The target was a phage integrase SAM-like domain-containing protein from Bacilli, possibly a single domain of it: MSKRPRLFAGYFLEWIETYKVGAIRDISVSKYYIAHKHLTEICPDLTIDKLDRKAYQSILNEYALTHERQTTMDFHHQIGSCVRDMYHEGLIKRDPTYKAMK

The starting design was an 85-residue minibinder: SKEEAREIKDMREFVQALPYVMKHGSARSLKRVEAILKRFIRRLRRSDDPDEDLIRQMEEQIENIRKAIRRKEEEEKKEKDDDDQ

Predicted starting complex, target first:
């Protein structure tokens, strides 16, 4: 089998290009690229098939160690938008964002 | 203005994200990022007191992005040629 498991951080970058560039203001798009930087720093090797509720919460917890609550909420909204789209498209079978940041 | 100052701060953070985008992004993705940088530079130059240091940093990144685009296009062409064989 030649297909490798897709990295979440790589998918998130492609998702930005597909759905956000041209759809929202340039400065708003830049914030998604900043989120991609942080996602890559936190979980460079996380594959989509391992992206479950525990993994998603761990990403948020790691980010929160060095960021205020509102900034962490913004990060959650940005990467969470992608993850919910992945769930709706059937790339993942459960929504990992369920009850995240309650 | 307060909103303008926030946008400049966000753009400084975006500049710090560019090495990650250049490493992981496709040539198409990088061309879009280049366009974003160019549009923001034009906005900065039209302001009353342009941040020349930020403009210079953004211009440096545009050159780095152009080099990365050429590298990515070569990689993408090679992958297609290999798949066709």
């Amino acid at each position: 089998m030649s297909k490798r498991p897709r990295l979440f951080a790589g998918y998130f970058l492609e998702w930005i290009e597909t759905y956000k560039v041209g759809a929202i203001r340039d400065i708003s798009v830049s914030k998604y690229y900043i989120a991609h930087k942080h996602l890559t720093e936190i979980c460079p090797d996380l594959t989509i098939d391992k992206l479950d509720r525990k993994a998603y919460q761990s990403i948020l917890n790691e980010y929160a160690l060095t960021h205020e609550r509102q900034t962490t909420m913004d990060f959650h909204h940005q990467i969470g938008s992608c993850v919910r789209d992945m769930y709706h498209e059937g790339l993942i079978k459960r929504d990992p964002t369920y009850k995240a940041m309650k | 203005s307060k909103e303008e100052a926030r946008e400049i701060k966000d753009m400084r953070e975006f500049v710090q994200a560019l090495p990650y985008v250049m490493k992981h992004g496709s040539a198409r993705s990088l061309k879009r990022v280049e366009a974003i940088l160019k549009r923001f530079i034009r906005r900065l130059r039209r302001s009353d007191d342009p941040d020349e240091d930020l403009i210079r940093q953004m211009e440096e990144q545009i050159e780095n992005i152009r080099k990365a685009i050429r590298r990515k296009e070569e990689e993408e062409k090679k992958e297609k040629d290999d798949d066709d064989q």

Nothing here was measured in an experiment; the structures and the effects on binding were all computed predictions.

The site was a mostly helical surface where the target's hydrophobic V21, I27, Y33 and I34 lay among charged side chains. Two binder helices covered it. Along helix 1, E7 and D10 formed salt bridges with target R25 and K31, E13 lay against target I34, and F14 against target S30 and Y33. Farther along, binder A17, Y20, V21 and H24 met the target stretch from Y33 to E41. On helix 2, S29 and R32 engaged target E17, V33 touched target Y33, and I36 and R39 met target D26.

A script chose the swaps, and each trial was built on and compared with the best design so far, called the baseline.

## Trial 1

The binder swaps F14→R, V21→L and V33→A together scored far below the baseline. All three original side chains had rested against target Y33, two from helix 1 and one from helix 2. The variant could not be placed reliably, so its contacts were unknown. Changing charge and size around one aromatic ring may have spoiled its hydrophobic surroundings.

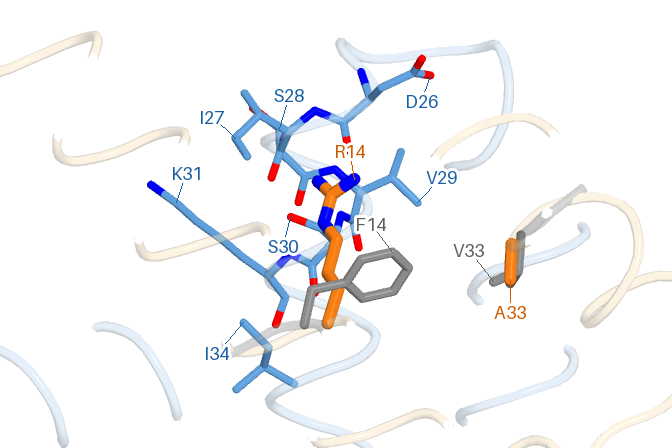
F14→R and V33→A laid onto the baseline pose near target I27, S30 and I34, with old side chains gray, new ones orange and target residues blue. Throughout, dashed lines are the polar contacts of just the one model drawn; the text goes by what most predictions agree on, which may be fewer bonds.

## Trial 2

Pairing F14→D with Y20→W on helix 1 left the ranking about level, and the baseline stayed. The binder shifted: D14 hydrogen-bonded to target S30 and took over the K31 salt bridge from binder D10, while W20 packed and hydrogen-bonded with target Y33 and H36. Binder S26 and H24 gained contacts, but E13 and A17 lost theirs, so the changes may have canceled out.

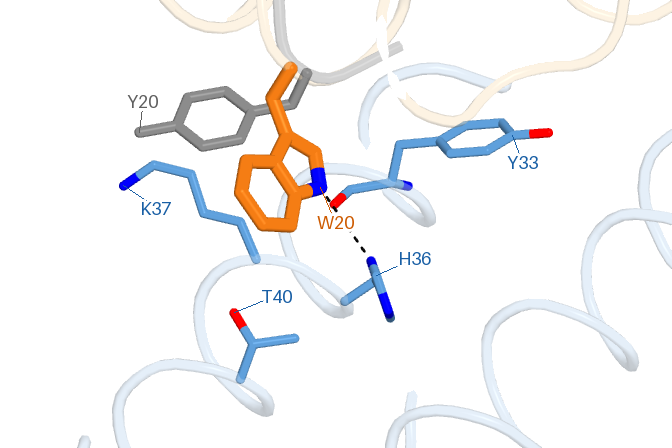
Y20→W beside target Y33, H36, K37 and T40, with the old binder laid onto the new pose.

## Trial 3

E13→D and F14→I, neighbors on helix 1, were computed to be strongly unfavorable. No dependable pose emerged. The shorter aspartate might have fallen short of target I34, and isoleucine, which branches next to the backbone, might have fitted poorly where the ring had covered target S30 and Y33.

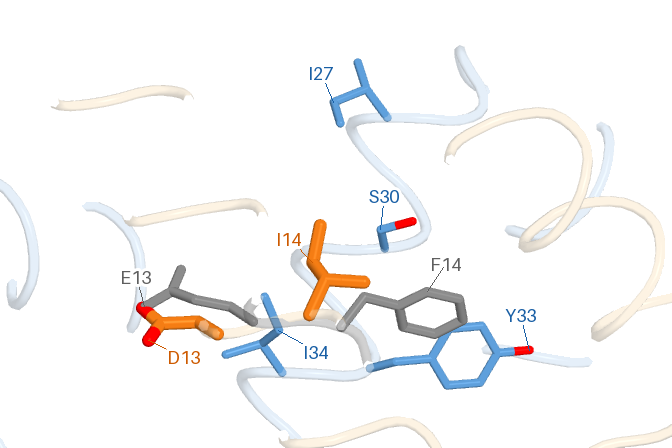
F14→I and E13→D with target I27, S30, Y33 and I34.

## Trial 4

With S29→K and V33→A on helix 2, the design ranked far lower. Serine had hydrogen-bonded to target E17, and valine had touched target Y33. Lysine could in principle pair with that glutamate, but no trustworthy structure supported this. Its length, or the packing given up with alanine, may have been costly.

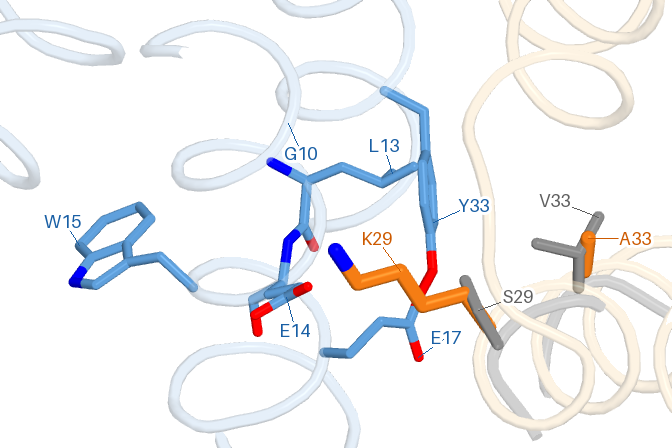
S29→K and V33→A laid onto the baseline pose near target L13, E17 and Y33.

## Trial 5

A binder carrying F14→S, A17→Y and R32→I was predicted to bind more weakly. The swaps removed the ring beside target Y33, added bulk beside target K37, and took away helix 2's charged partner for target E17. Any of these could have hurt, and the uncertain pose did not separate them.

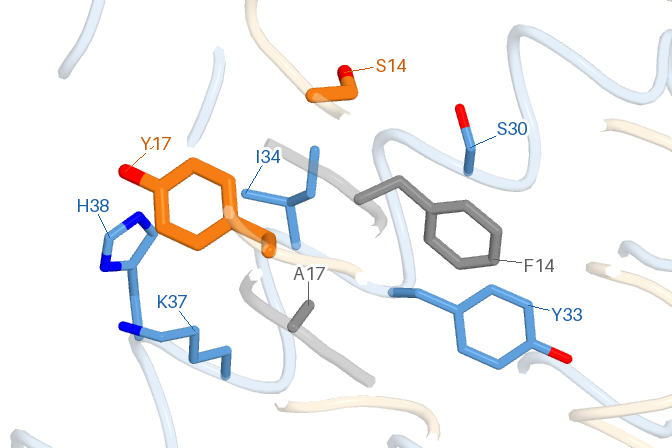
A17→Y and F14→S with target S30, Y33, I34 and K37.

## Trial 6

E3→F and E13→R, both on helix 1, were inferior by the score. E3 had made no steady target contact, whereas E13 had leaned on target I34. The new arrangement was unresolved, though an arginine near target K31 and K37 could have met electrostatic repulsion.

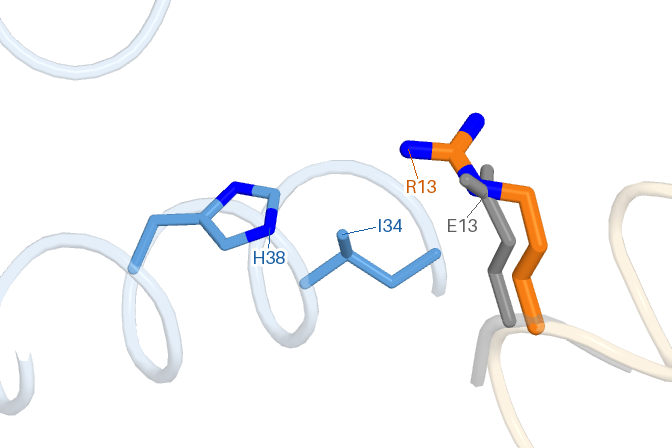
E13→R with target I34 and H38.

## Trial 7

The helix 1 swaps E13→W, F14→H and Y20→D scored below the baseline. Their predecessors had covered target I34, the S30 and Y33 patch, and the K37, T40 and E41 patch, respectively. Without a reliable model, one plausible reading was that aspartate gave up the tyrosine's broad surface while placing negative charge near target E41.

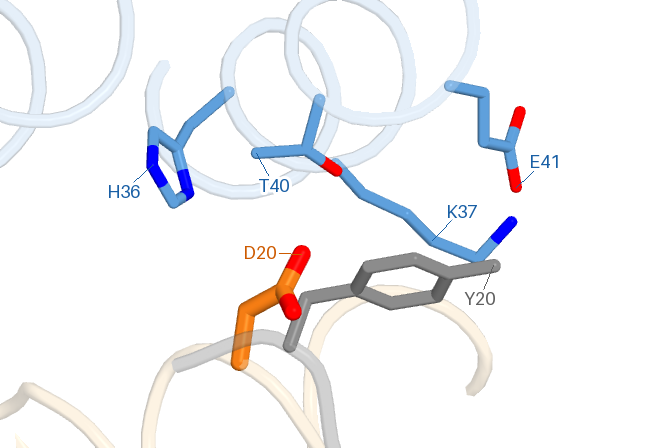
Y20→D with target H36, K37, T40 and E41.

## Trial 8

On its own, binder F14→R ranked lower. The phenyl ring had lain against target S30 and Y33, and the arginine variant found no well-defined placement. Arginine probably suited this patch poorly, perhaps because target K31 was nearby. Charge in general was an incomplete explanation, since aspartate had been tolerated here alongside Y20→W.

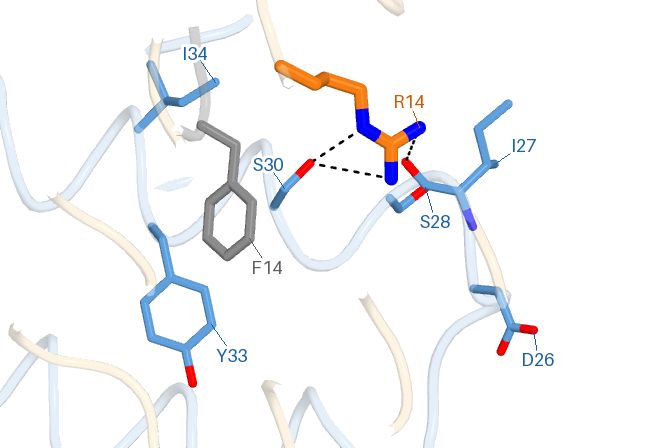
F14→R with target I27, S30, Y33 and I34.

## Trial 9

F14→L on helix 1 and F40→N on helix 2 were computed to be unfavorable. Leucine kept a hydrophobic side chain at the position facing target S30 and Y33, while asparagine put a polar amide where a ring had grazed target I27. The pose was too uncertain to show which change mattered.

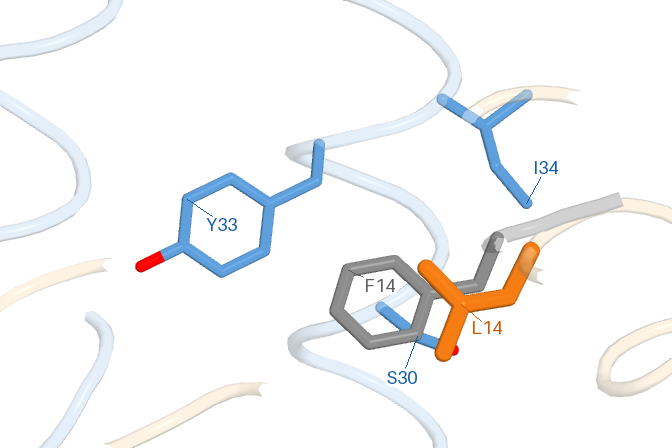
F14→L with target S30, Y33 and I34.

## Trial 10

The binder with E3→K and I36→K scored below the baseline. E3 had lacked a steady partner, but I36 on helix 2 had packed against target D26. Although lysine offered that aspartate an opposite charge, no convincing complex appeared. A compact hydrophobic group may have served better there than a flexible, charged one.

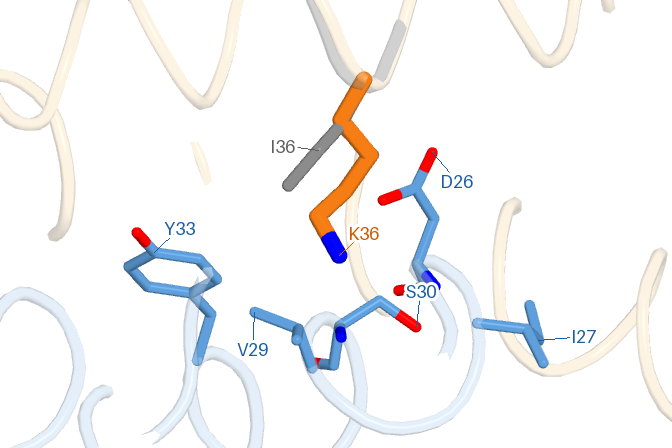
I36→K laid onto the baseline pose near target D26, V29 and S30.

## Trial 11

With the single helix 1 swap Y20→F, the design was predicted to bind much more tightly, and it became the baseline. Removing the hydroxyl cost a hydrogen bond to target E41, but the ring stayed on target K37 and T40 and now reached H36. Binder S29 gained a hydrogen bond to target Y33 and binder I36 met target V29, while binder A17 left target K37.

The ring probably seated better without a polar group to accommodate. An interface hydrogen bond need not repay the cost of taking its partners out of water.

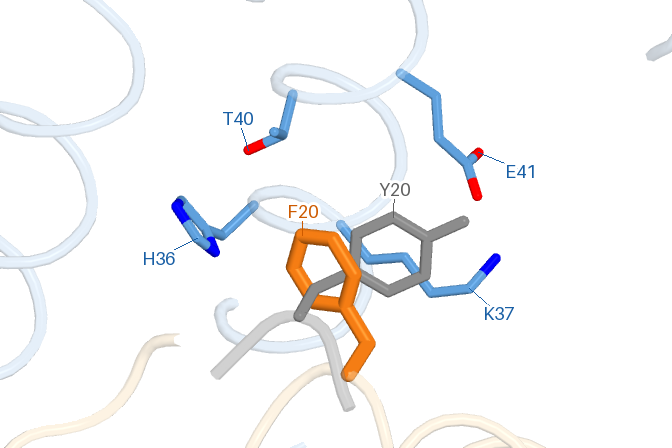
Y20→F with target H36, K37, T40 and E41.

## Trial 12

H24→Q on helix 1 and S26→T in the following loop scored about even with the baseline and were not kept. Glutamine lay against target H36 as histidine had. Threonine lost the serine's faint touch on target E17, and binder S29 lost its hydrogen bond to target Y33, suggesting that neither contact contributed much.

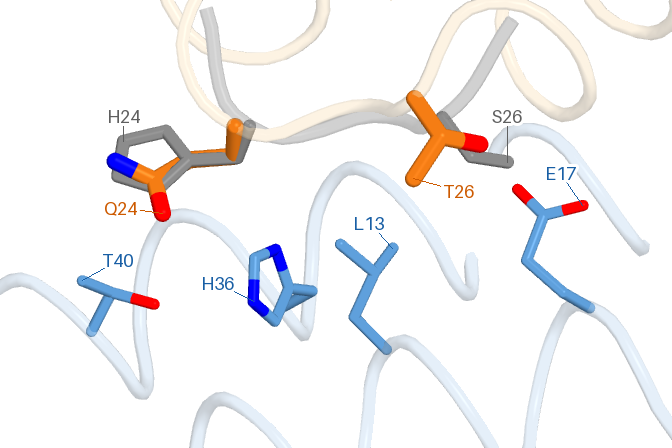
H24→Q and S26→T with target L13, E17, H36 and T40.

## Trial 13

Binder V21→I, H24→Q and S29→I ranked higher together, and all were carried forward. On helix 2, I29 traded serine's hydrogen bonds for packing against target L13, E17 and Y33. Binder I21 and Q24 only brushed target Y33 and H36, respectively. Binder A17 returned to target K37, and binder R32 gained a salt bridge with target E17. The added hydrophobic surface at position 29 was a plausible cause, but no variant isolated it.

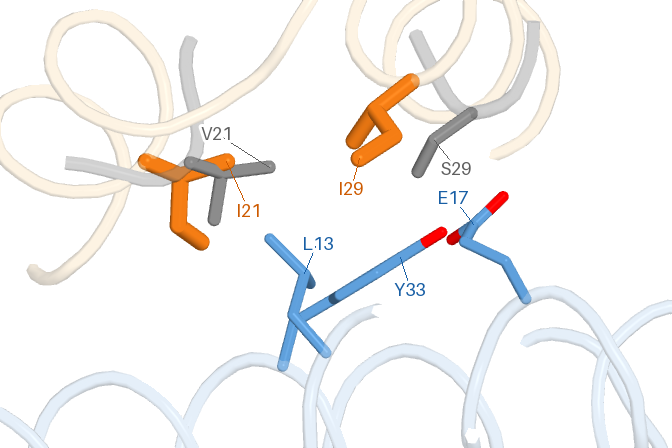
S29→I and V21→I with target L13, E17 and Y33.

## Trial 14

The combination of binder E7→K, F14→A and R39→E was far inferior by the score. E7 and R39 had formed salt bridges with target R25 and D26, so both reversals would be expected to set like charges face to face. Alanine also removed the ring covering target S30, Y33 and I34. No credible pose was available to check either idea.

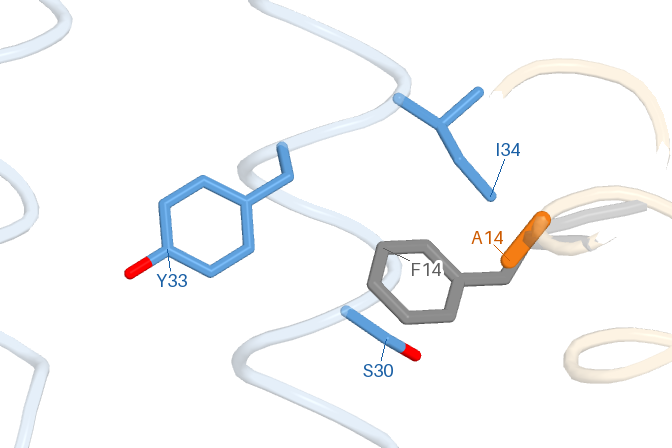
F14→A laid onto the baseline pose near target S30, Y33 and I34.

## Trial 15

D10→E and F20→W on helix 1 were computed to be highly unfavorable. Glutamate kept the salt bridge to target K31 but no longer touched target I27. Tryptophan held on to target K37 while losing H36 and T40. Both larger side chains thus packed less widely, suggesting a poor fit in this pose; tryptophan had been accommodated in trial 2, where the binder shifted.

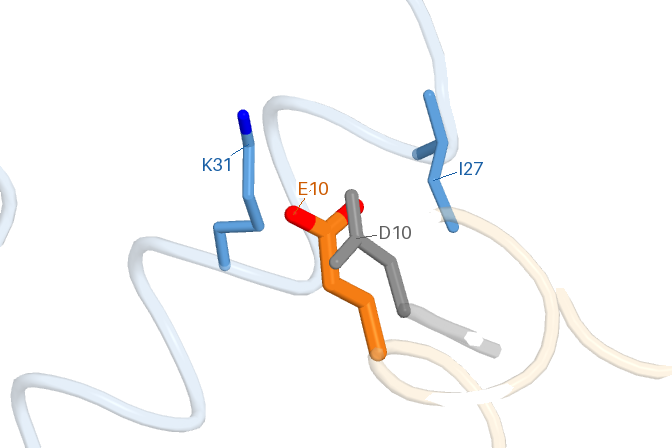
D10→E with target I27 and K31.

## Trial 16

Binder D10→N with I29→L scored below the baseline. Asparagine hydrogen-bonded to target S30 but gave up the K31 salt bridge and the I27 contact. Leucine touched the same target residues as isoleucine, so its contacts explained little. Elsewhere, binder F40 replaced M11 against target I27, and binder I36 lost target V29. These small rearrangements may have added up to a poorer fit.

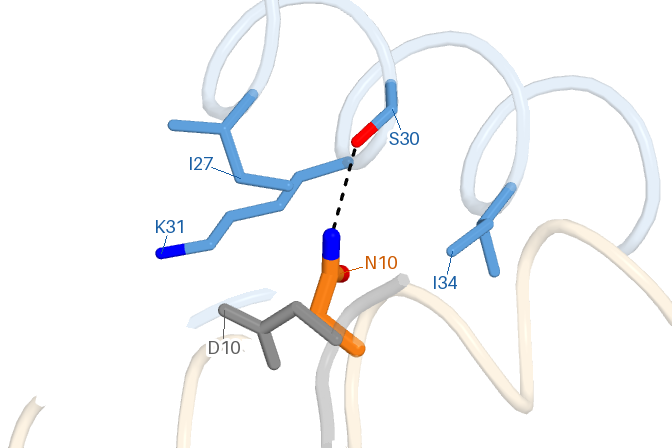
D10→N with target I27, S30, K31 and I34.

## Trial 17

After E13→M, I29→L and I36→L, the binder was predicted to bind far more weakly. The original residues had covered target I34, the L13, E17 and Y33 patch, and D26 and V29, respectively. The new contacts could not be established. Isoleucine and leucine differ only in branching, so shape may have mattered on helix 2, though the methionine could equally have been responsible.

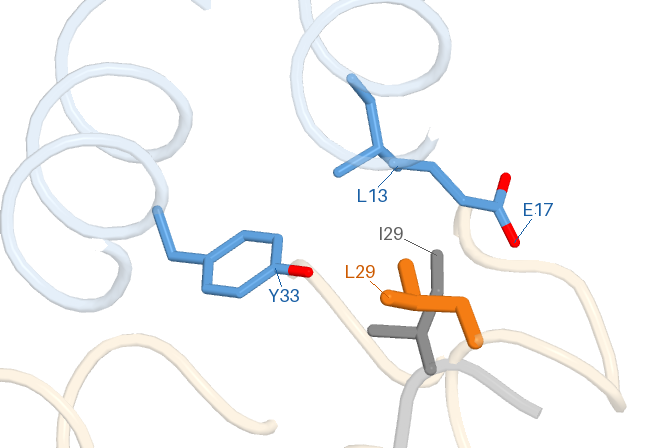
I29→L with target L13, E17 and Y33.

## Trial 18

E3→R and D10→T on helix 1 were superior by the score and entered the baseline. Threonine kept the packing on target I27 and K31 without the salt bridge. E3 had by now paired with target R25, and arginine put a like charge there instead; binder M11 also left target I27. The contacts did not explain the gain. Threonine's methyl group may have suited target I27, which glutamate and asparagine at this position had both lost.

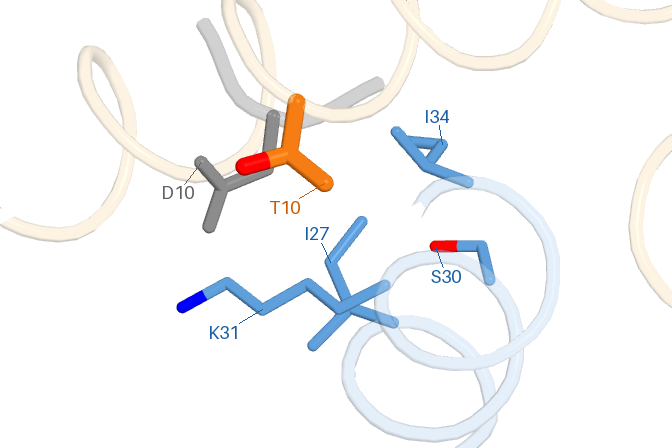
D10→T with target I27, S30, K31 and I34.

## Trial 19

Binder F14→L and F40→L scored above the baseline and were kept. L14 stayed on target S30 and Y33 but lost I34, while L40 settled against target D26. Binder M11, F20 and I21 gained packing on target I27, E41 and L13, respectively, as binder T10, F20 and I29 lost it on target K31, H36 and Y33.

F14→L had ranked lower alongside F40→N in trial 9. The contrast suggested a preference for a hydrophobic residue at position 40, although the baseline had also changed in between.

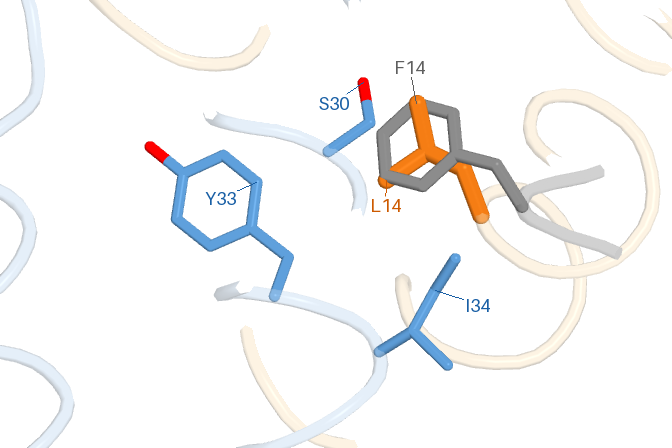
F14→L with target S30, Y33 and I34.

## What the predictions favored

The best design came from trial 19 and ranked far above the start. It carried E3→R, D10→T, F14→L, Y20→F, V21→I, H24→Q, S29→I and F40→L, and its interface was modeled with confidence.

Its sequence was: SKREAREIKTMRELVQALPFIMKQGSARILKRVEAILKRLIRRLRRSDDPDEDLIRQMEEQIENIRKAIRRKEEEEKKEKDDDDQ

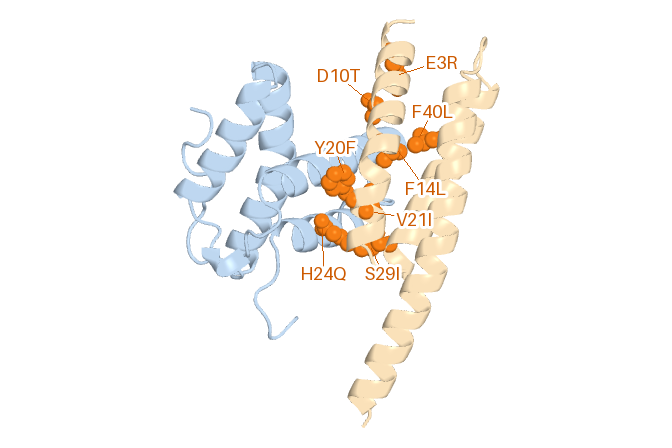
The whole final complex, with the target pale blue, the binder pale orange and side chains that differ from the start as orange spheres.

The predictions favored well-fitted hydrophobic packing from both helices. The clearest preference was phenylalanine at binder position 20, against target K37 and T40, the only gain traced to a single swap. Around target Y33 and L13, they favored medium aliphatic side chains at binder positions 14, 21, 29 and 33. Near target I27 and D26, they favored threonine at binder position 10 and hydrophobic residues at 36 and 40, though these preferences rested on combined swaps.

The best design also kept salt bridges from binder E7 and R39 to target R25 and D26, kept binder E13 against target I34, and used binder Q24 to hydrogen-bond with target H36 and T40.

The predictions disfavored arginine at binder position 14. They also went against combinations that reversed those salt bridges, replaced binder E13, shrank binder V33, put leucine at 29, or placed lysine at 29 or 36, even with an acidic target residue close by.